Designing a minibinder against an HPt domain from Lachnospiraceae

The surface this binder covers is almost entirely helical, and it mixes methionine, leucine and aromatic side chains with positively charged lysine and arginine. It belongs to an HPt domain-containing protein from Lachnospiraceae.

Target sequence: MSMVDELKELGANVDEAMQRFMNNAALYEKMLKKLPNMMKGKQVMEAIETGNIDGAIEIAHTLKGVLGNLSITPLYEAYTDIVALLRQNDMEKAKSILENSFPVEEKVAACIEKYQ

Starting 77-residue binder: QEESESEEKEELREEIVEVFLMYFDAEFEEDFAAFLAKLENVGLEKAKEIFDIIKRISKESEDKKKESLEEFLKEFQ

Predicted complex (target, then binder):
């Protein structure tokens, strides 16, 4: 099983990614390997908990963008919701979604790290 | 040789894509695909020019990035 096959089982929309990356699987995989260094869900939580809401929004919005560009759909959807909720000042719902996303975030990172 | 130039162009493409992933969010999906398609058809020197332009745009404010990228794509041909 390849890294991409495992990520597909975790919810990655590989067909979307291949369309976006012009069927350049090697390029997609190289960019995926950068993703663990970009995954900052814990930093988003820390920023919320210390009252740095503007910082939390900035980090979460960047993660939403990267996850969407790499077609990691379940995390993209979670961070889309998180950004919207933080902008509405609904910290408790944002934190709940963020906490619920950590297991998937950890599985995605662990999958990619296995192939480094 | 041709292999060396092809490898350099591919490495540059990867750097451009990384900048795009880091600094341009997913709402630019259609722009991203059009951008990659155009990069496929340019030579190494044009790709270097494009890299400099994308790095410059990536440093702009979020609202300005969208305008600048769309303007660049219209002119990029």
């Amino acid at each position: 099983m390849s890294m991409v096959d495992e990520l597909k089982e975790l919810g990655a929309n590989v067909d979307e990614a291949m369309q976006r990356f012009m069927n350049n699987a090697a390029l997609y995989e190289k960019m995926l390997k950068k993703l663990p260094n970009m995954m900052k869900g814990k930093q988003v939580m820390e920023a919320i908990e210390t009252g740095n809401i503007d910082g939390a929004i900035e980090i979460a919005h960047t993660l939403k963008g990267v996850l969407g560009n790499l077609s990691i759909t379940p995390l993209y959807e979670a961070y889309t919701d998180i950004v919207a909720l933080l902008r509405q000042n609904d910290m408790e719902k944002a934190k709940s979604i963020l906490e619920n996303s950590f297991p998937v975030e950890e599985k995605v990172a662990a999958c990619i790290e296995k192939y480094q | 040789q041709e292999e060396s130039e092809s490898e350099e162009k591919e490495e540059l493409r990867e750097e451009i894509v990384e900048v795009f992933l880091m600094y341009f969010d997913a709402e630019f999906e259609e722009d991203f695909a059009a951008f990659l398609a155009k990069l496929e058809n340019v030579g190494l020197e044009k790709a270097k020019e494009i890299f400099d332009i994308i790095k410059r745009i990536s440093k702009e404010s979020e609202d300005k990035k969208k305008e600048s990228l769309e303007e660049f794509l219209k002119e990029f041909q």

Structures and outcomes alike are computed, with each variant judged on its predicted interface and nothing measured.

The binder's first helix lies along target Lys30, Met31, Lys34 and Met38, with binder Leu21 reaching target Asn69 and Leu70. A loop then passes target Gly68 and Asn69, and the second helix meets target Arg20, Phe21 and Met22. All mutations are in the binder, and each variant is built on the running best, initially the starting design.

Glu14Arg + Glu29Asp makes the binder a worse partner for the target in the prediction. Binder Glu14 and Glu29 form salt bridges with target Lys30 and Arg20, respectively, and the variant cannot be placed reliably. Arginine may repel Lys30, and the shorter aspartate may fall short of Arg20, but the two effects cannot be separated.

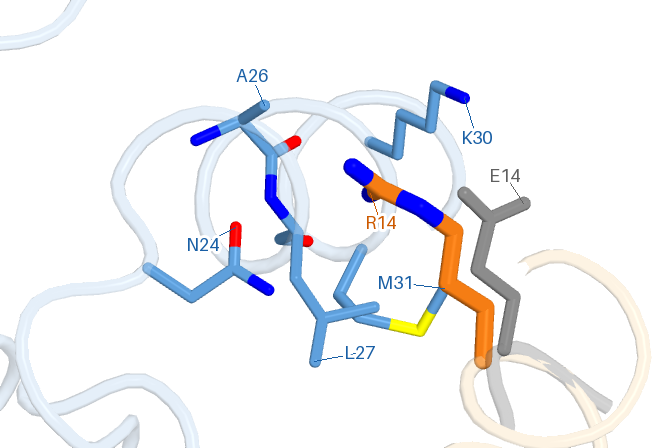
Glu14Arg overlaid on the earlier pose near target Lys30 and Met31, with the old side chain gray, the new one orange and target residues blue. These views use one predicted model apiece and draw its polar contacts as dashes; only those that persist from model to model count as bonds in the text.

Glu14Phe + Glu18Tyr + Phe32Glu yields a far looser predicted binder, with no dependable pose. Aromatic rings replace the first-helix acids that pair with target Lys30 and Lys34, while a charge replaces the second-helix ring lying against target Arg20 and Phe21. Losing either kind of complementarity could be costly.

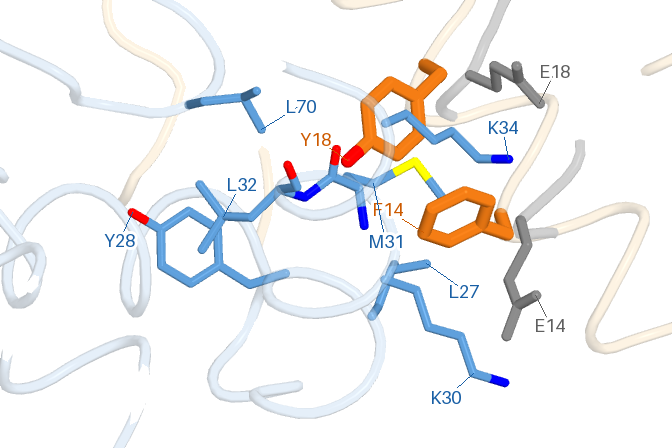
Glu14Phe and Glu18Tyr overlaid on the earlier pose near target Lys30, Met31 and Lys34.

Checked in silico, Glu14Met + Phe24Tyr + Glu62Asp looks like a downgrade, and its placement is uncertain. Binder Glu62, in the fourth helix, only grazes target His61, and loop residue Phe24 bonds to target Asn69 through its backbone. Suspicion therefore falls on Glu14Met, which cannot keep the salt bridge to target Lys30.

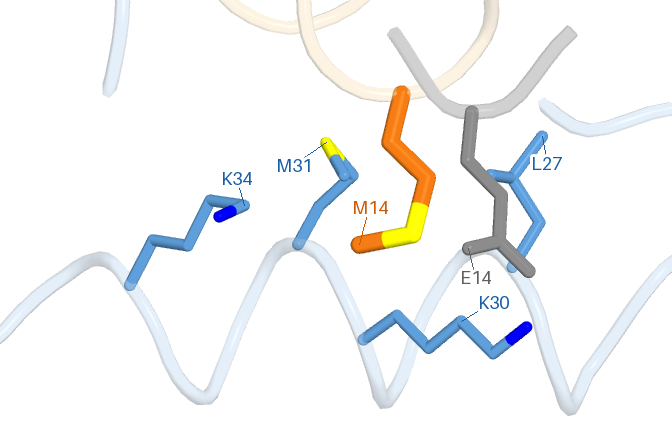
Glu14Met with target Leu27, Lys30, Met31 and Lys34.

Phe24Tyr + Glu29Phe + Phe32Trp probably makes no difference to binding. Binder Tyr24 keeps the backbone hydrogen bond to target Asn69, and Trp32 covers target Arg20 and Phe21 as phenylalanine does. Binder Phe29 gives up the salt bridge to Arg20 but rests against it and target Gln19. This region seems tolerant of aromatic replacements, and the starting design remains the running best.

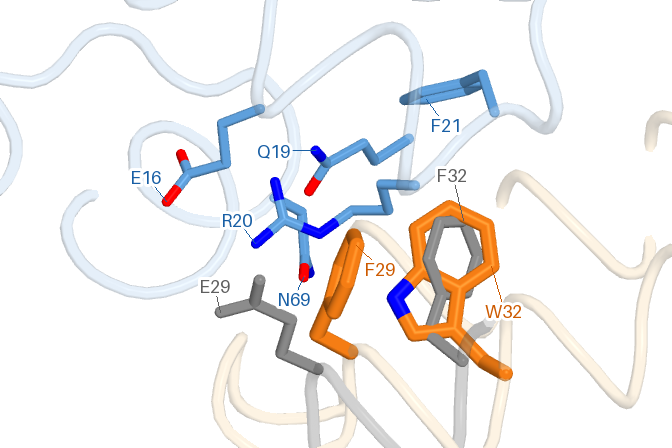
Phe32Trp and Glu29Phe with target Gln19, Arg20, Phe21 and Asn69.

With Glu14Asp + Leu21Met, the binder is predicted to bind far better, and this becomes the running best. Binder Asp14 preserves the salt bridge to target Lys30, and binder Glu10 now forms one too. Binder Met21 retains leucine's contacts with target Met31, Asn69 and Leu70, and its backbone gains hydrogen bonds to Asn69 and the backbone of target Val66. A shorter acid and a more flexible hydrophobic side chain may together let the helix settle more closely.

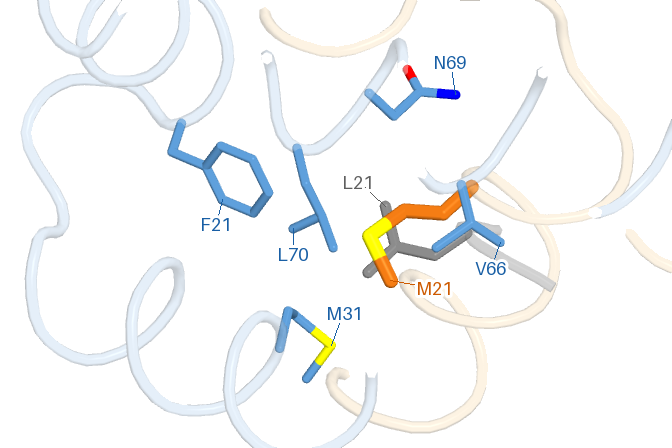
Leu21Met with target Met31, Val66, Asn69 and Leu70.

Arg13Glu + Glu62Pro yields a looser binder in the model. Binder Arg13 touches target Leu27 but puts a positive charge near target Lys30. Glutamate removes that repulsion yet finds no lasting partner, and Pro62 loses the faint contact with target His61. Proline may disturb the fourth helix, although neither mutation is tested alone.

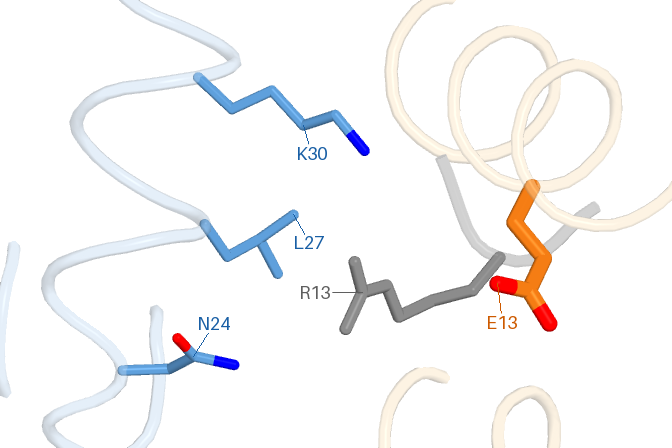
Arg13Glu with target Asn24, Leu27 and Lys30.

Glu10Ile + Met22Gln + Ala33Phe looks like a downgrade when modelled. Binder Ile10 merely brushes target Lys30, so a salt bridge is lost. Binder Gln22 keeps methionine's contacts with target Met38, Thr62 and Val66. Binder Phe33 adds target Arg20 to alanine's contact with target Met22, but neighbouring Phe32 leaves target Phe21. The missing charge and a displaced second helix are both plausible causes.

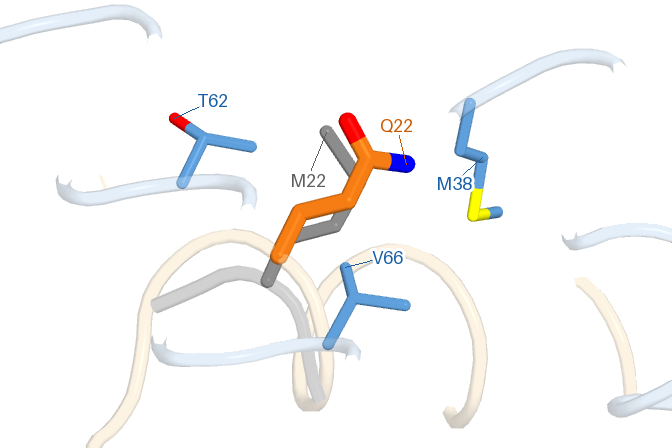
Met22Gln with target Met38, Thr62 and Val66.

Leu36Val is expected to impair binding. In the second helix, binder Leu36 reaches target Phe21 and Leu27, whereas valine holds no consistent contact. The backbone bond between binder Met21 and target Val66 also disappears. Valine is hydrophobic too, so the likely shortcoming is its reach.

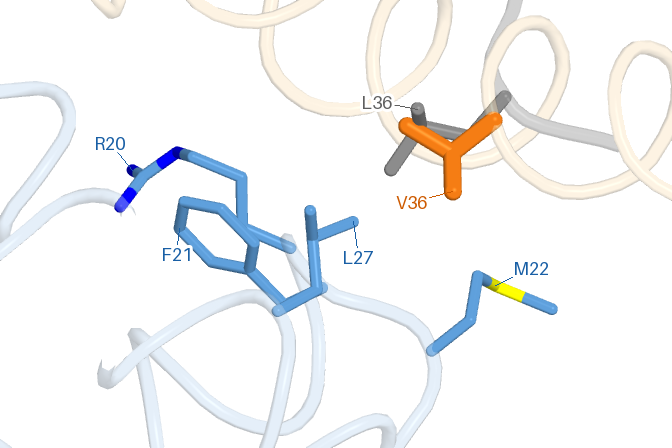
Leu36Val with target Arg20, Phe21, Met22 and Leu27.

Val17Asp + Met21Asn makes predicted binding far worse and leaves no trustworthy pose. Both original side chains lie against target Met31, and binder Met21 also meets target Leu70. Polar replacements would have to shed water without finding good partners on this oily patch, which probably accounts for the loss.

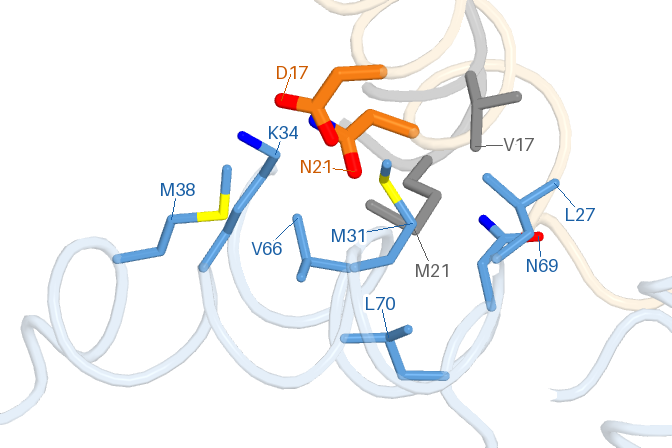
Met21Asn and Val17Asp overlaid on the earlier pose near target Met31, Val66, Asn69 and Leu70.

Glu18Val yields a tighter predicted binder and is carried forward. By this stage binder Glu18 touches target Lys34 without the salt bridge seen at the start. Valine keeps that contact, and the backbone of binder Ala26 gains a hydrogen bond to target Arg20. Lysine has a hydrocarbon stem, which a nonpolar neighbour may suit better than an unpaired acid does.

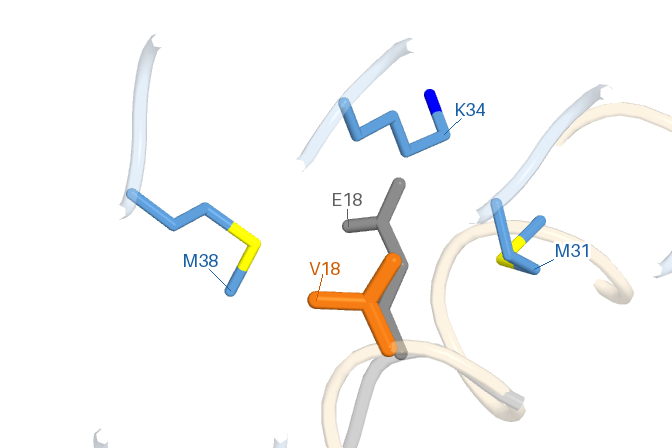
Glu18Val with target Met31, Lys34 and Met38.

In silico, Arg13Ala + Ile16Thr looks like an upgrade, and it becomes the running best. Alanine gives up the contact with target Leu27 but removes the positive charge beside target Lys30. Binder position 16 has no persistent target contact before or after. Binder Val18 now reaches target Met38, while the new Ala26 hydrogen bond and some second-helix contacts lapse. Charge relief may help, but the earlier Arg13Glu variant also offers it and loses, so the explanation is tentative.

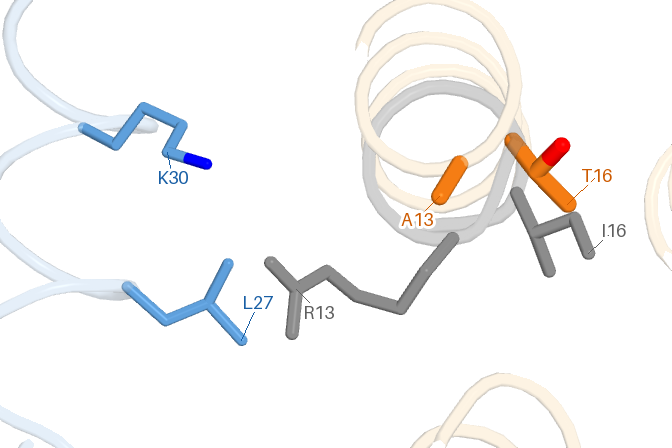
Arg13Ala and Ile16Thr with target Leu27 and Lys30.

Val18Ile + Met21Leu + Ala26Pro probably leaves binding unchanged, and is not kept. Binder Ile18 adds target Met31, and Leu21 adds target Phe21 while retaining both backbone hydrogen bonds, so those bonds do not require methionine. Binder Pro26 turns alanine's glancing contacts into firmer ones with target Gly68 and Asn69 and reaches Tyr76. Lost contacts with target Thr62 and Val66 elsewhere may offset these additions.

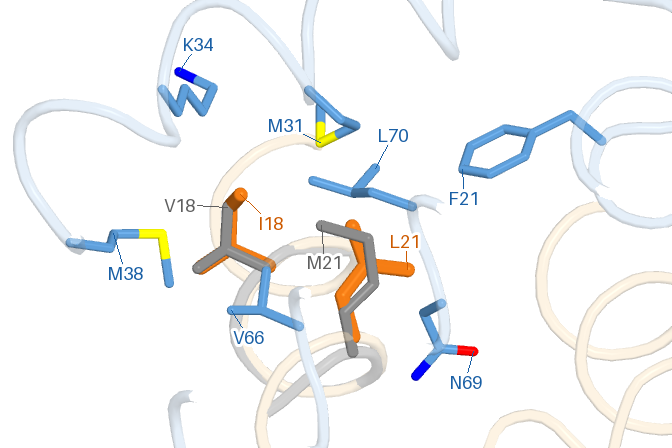
Met21Leu and Val18Ile with target Phe21, Met31, Lys34, Met38 and Leu70.

Met21Tyr makes the binder far worse in the prediction, with no reliable placement. Methionine sits among target Met31, Val66, Asn69 and Leu70. Since leucine also fits here, the site probably takes a medium aliphatic side chain but cannot accommodate a rigid ring with a polar tip.

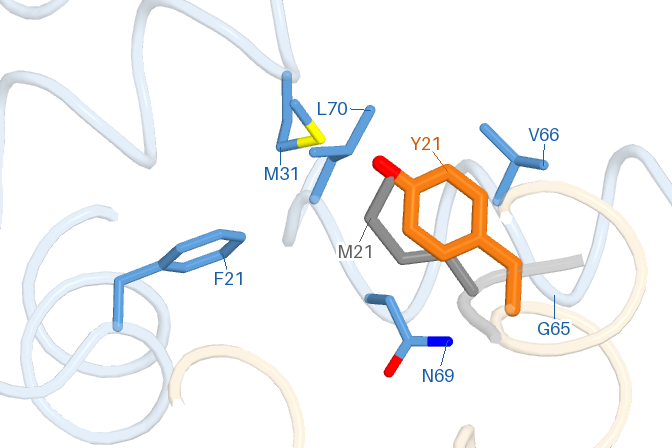
Met21Tyr with target Phe21, Met31, Val66, Asn69 and Leu70.

Ala33Val yields a far looser modelled binder, again without a dependable pose. Binder Ala33 lies against target Met22. Branching next to the backbone may crowd that contact or strain the second helix. Size alone is an incomplete explanation, because the earlier variant containing the larger Phe33 still docks.

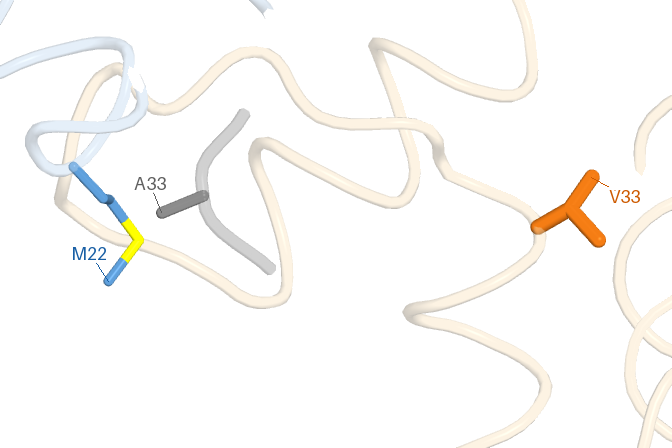
Ala33Val overlaid on the earlier pose beside target Met22.

Glu10Ala + Asp14Ser + Glu62Lys looks like a severe downgrade in silico, and its position on the target is unresolved. Binder Glu10 and Asp14 both pair with target Lys30, and neither replacement carries a charge. That loss seems a likelier cause than the charge reversal at binder position 62, which scarcely meets target His61.

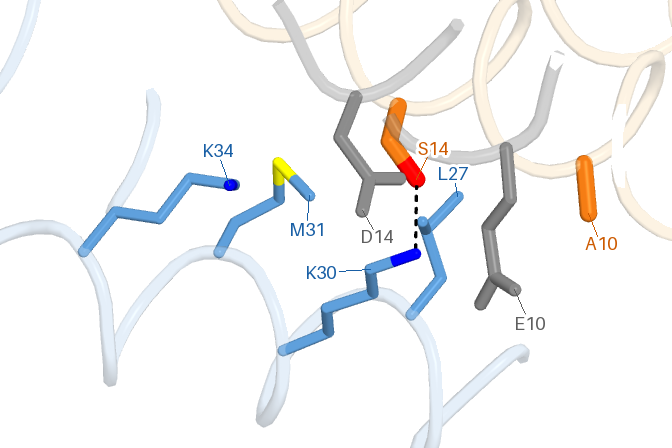
Asp14Ser and Glu10Ala with target Leu27, Lys30, Met31 and Lys34.

Met22Glu + Asp25Pro + Ala26Pro is predicted to improve binding and becomes the running best. Binder Glu22 preserves the contacts with target Met38, Thr62 and Val66, presumably through its hydrocarbon stem. Binder Pro25, like aspartate, only skims target Asn69, while Pro26 settles against target Gly68, Asn69 and Tyr76. The prolines may stiffen the loop in a useful shape, but Ala26Pro also appears in a neutral variant and cannot take the credit alone.

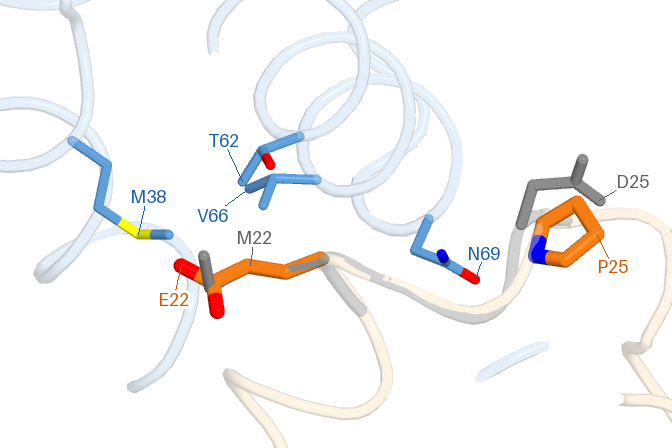
Met22Glu and Asp25Pro with target Met38, Thr62, Val66 and Asn69.

That variant is the best overall, with a confidently modelled interface and far better predicted binding than the start. It carries Arg13Ala + Glu14Asp + Ile16Thr + Glu18Val + Leu21Met + Met22Glu + Asp25Pro + Ala26Pro.

Final sequence: QEESESEEKEELADETVVVFMEYFPPEFEEDFAAFLAKLENVGLEKAKEIFDIIKRISKESEDKKKESLEEFLKEFQ

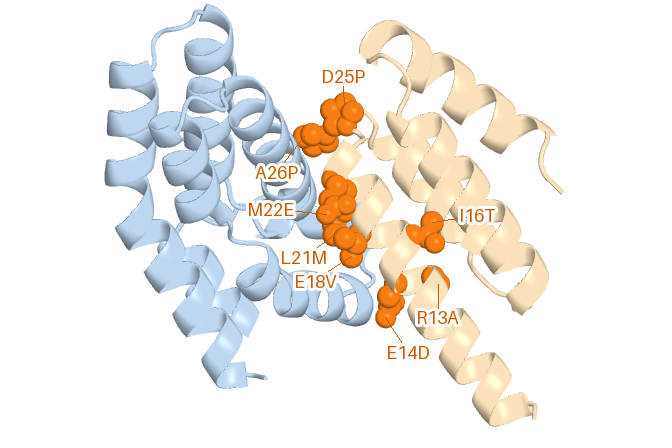
The final complex, with the target pale blue, the binder pale orange and side chains that differ from the start as orange spheres.

For this target, the predictions favor acids at binder positions 10 and 14, facing target Lys30, and every variant that removes either one loses, though always alongside other mutations. They favor small nonpolar side chains at binder positions 17 and 18, against target Met31, Lys34 and Met38. Binder position 21 does best with methionine or leucine, with its backbone bonded to target Val66 and Asn69. Alanine is acceptable at binder position 13, as are glutamate at 22 and prolines at 25 and 26.

Along the binder's second helix, the predictions favor an aromatic ring at 32 over target Arg20 and Phe21, alanine at 33 against target Met22, and the reach of leucine at 36. They argue against leaving target Lys30 without acidic partners, putting polar groups into the Met31 patch, placing tyrosine at binder position 21, and using valine at binder positions 33 or 36.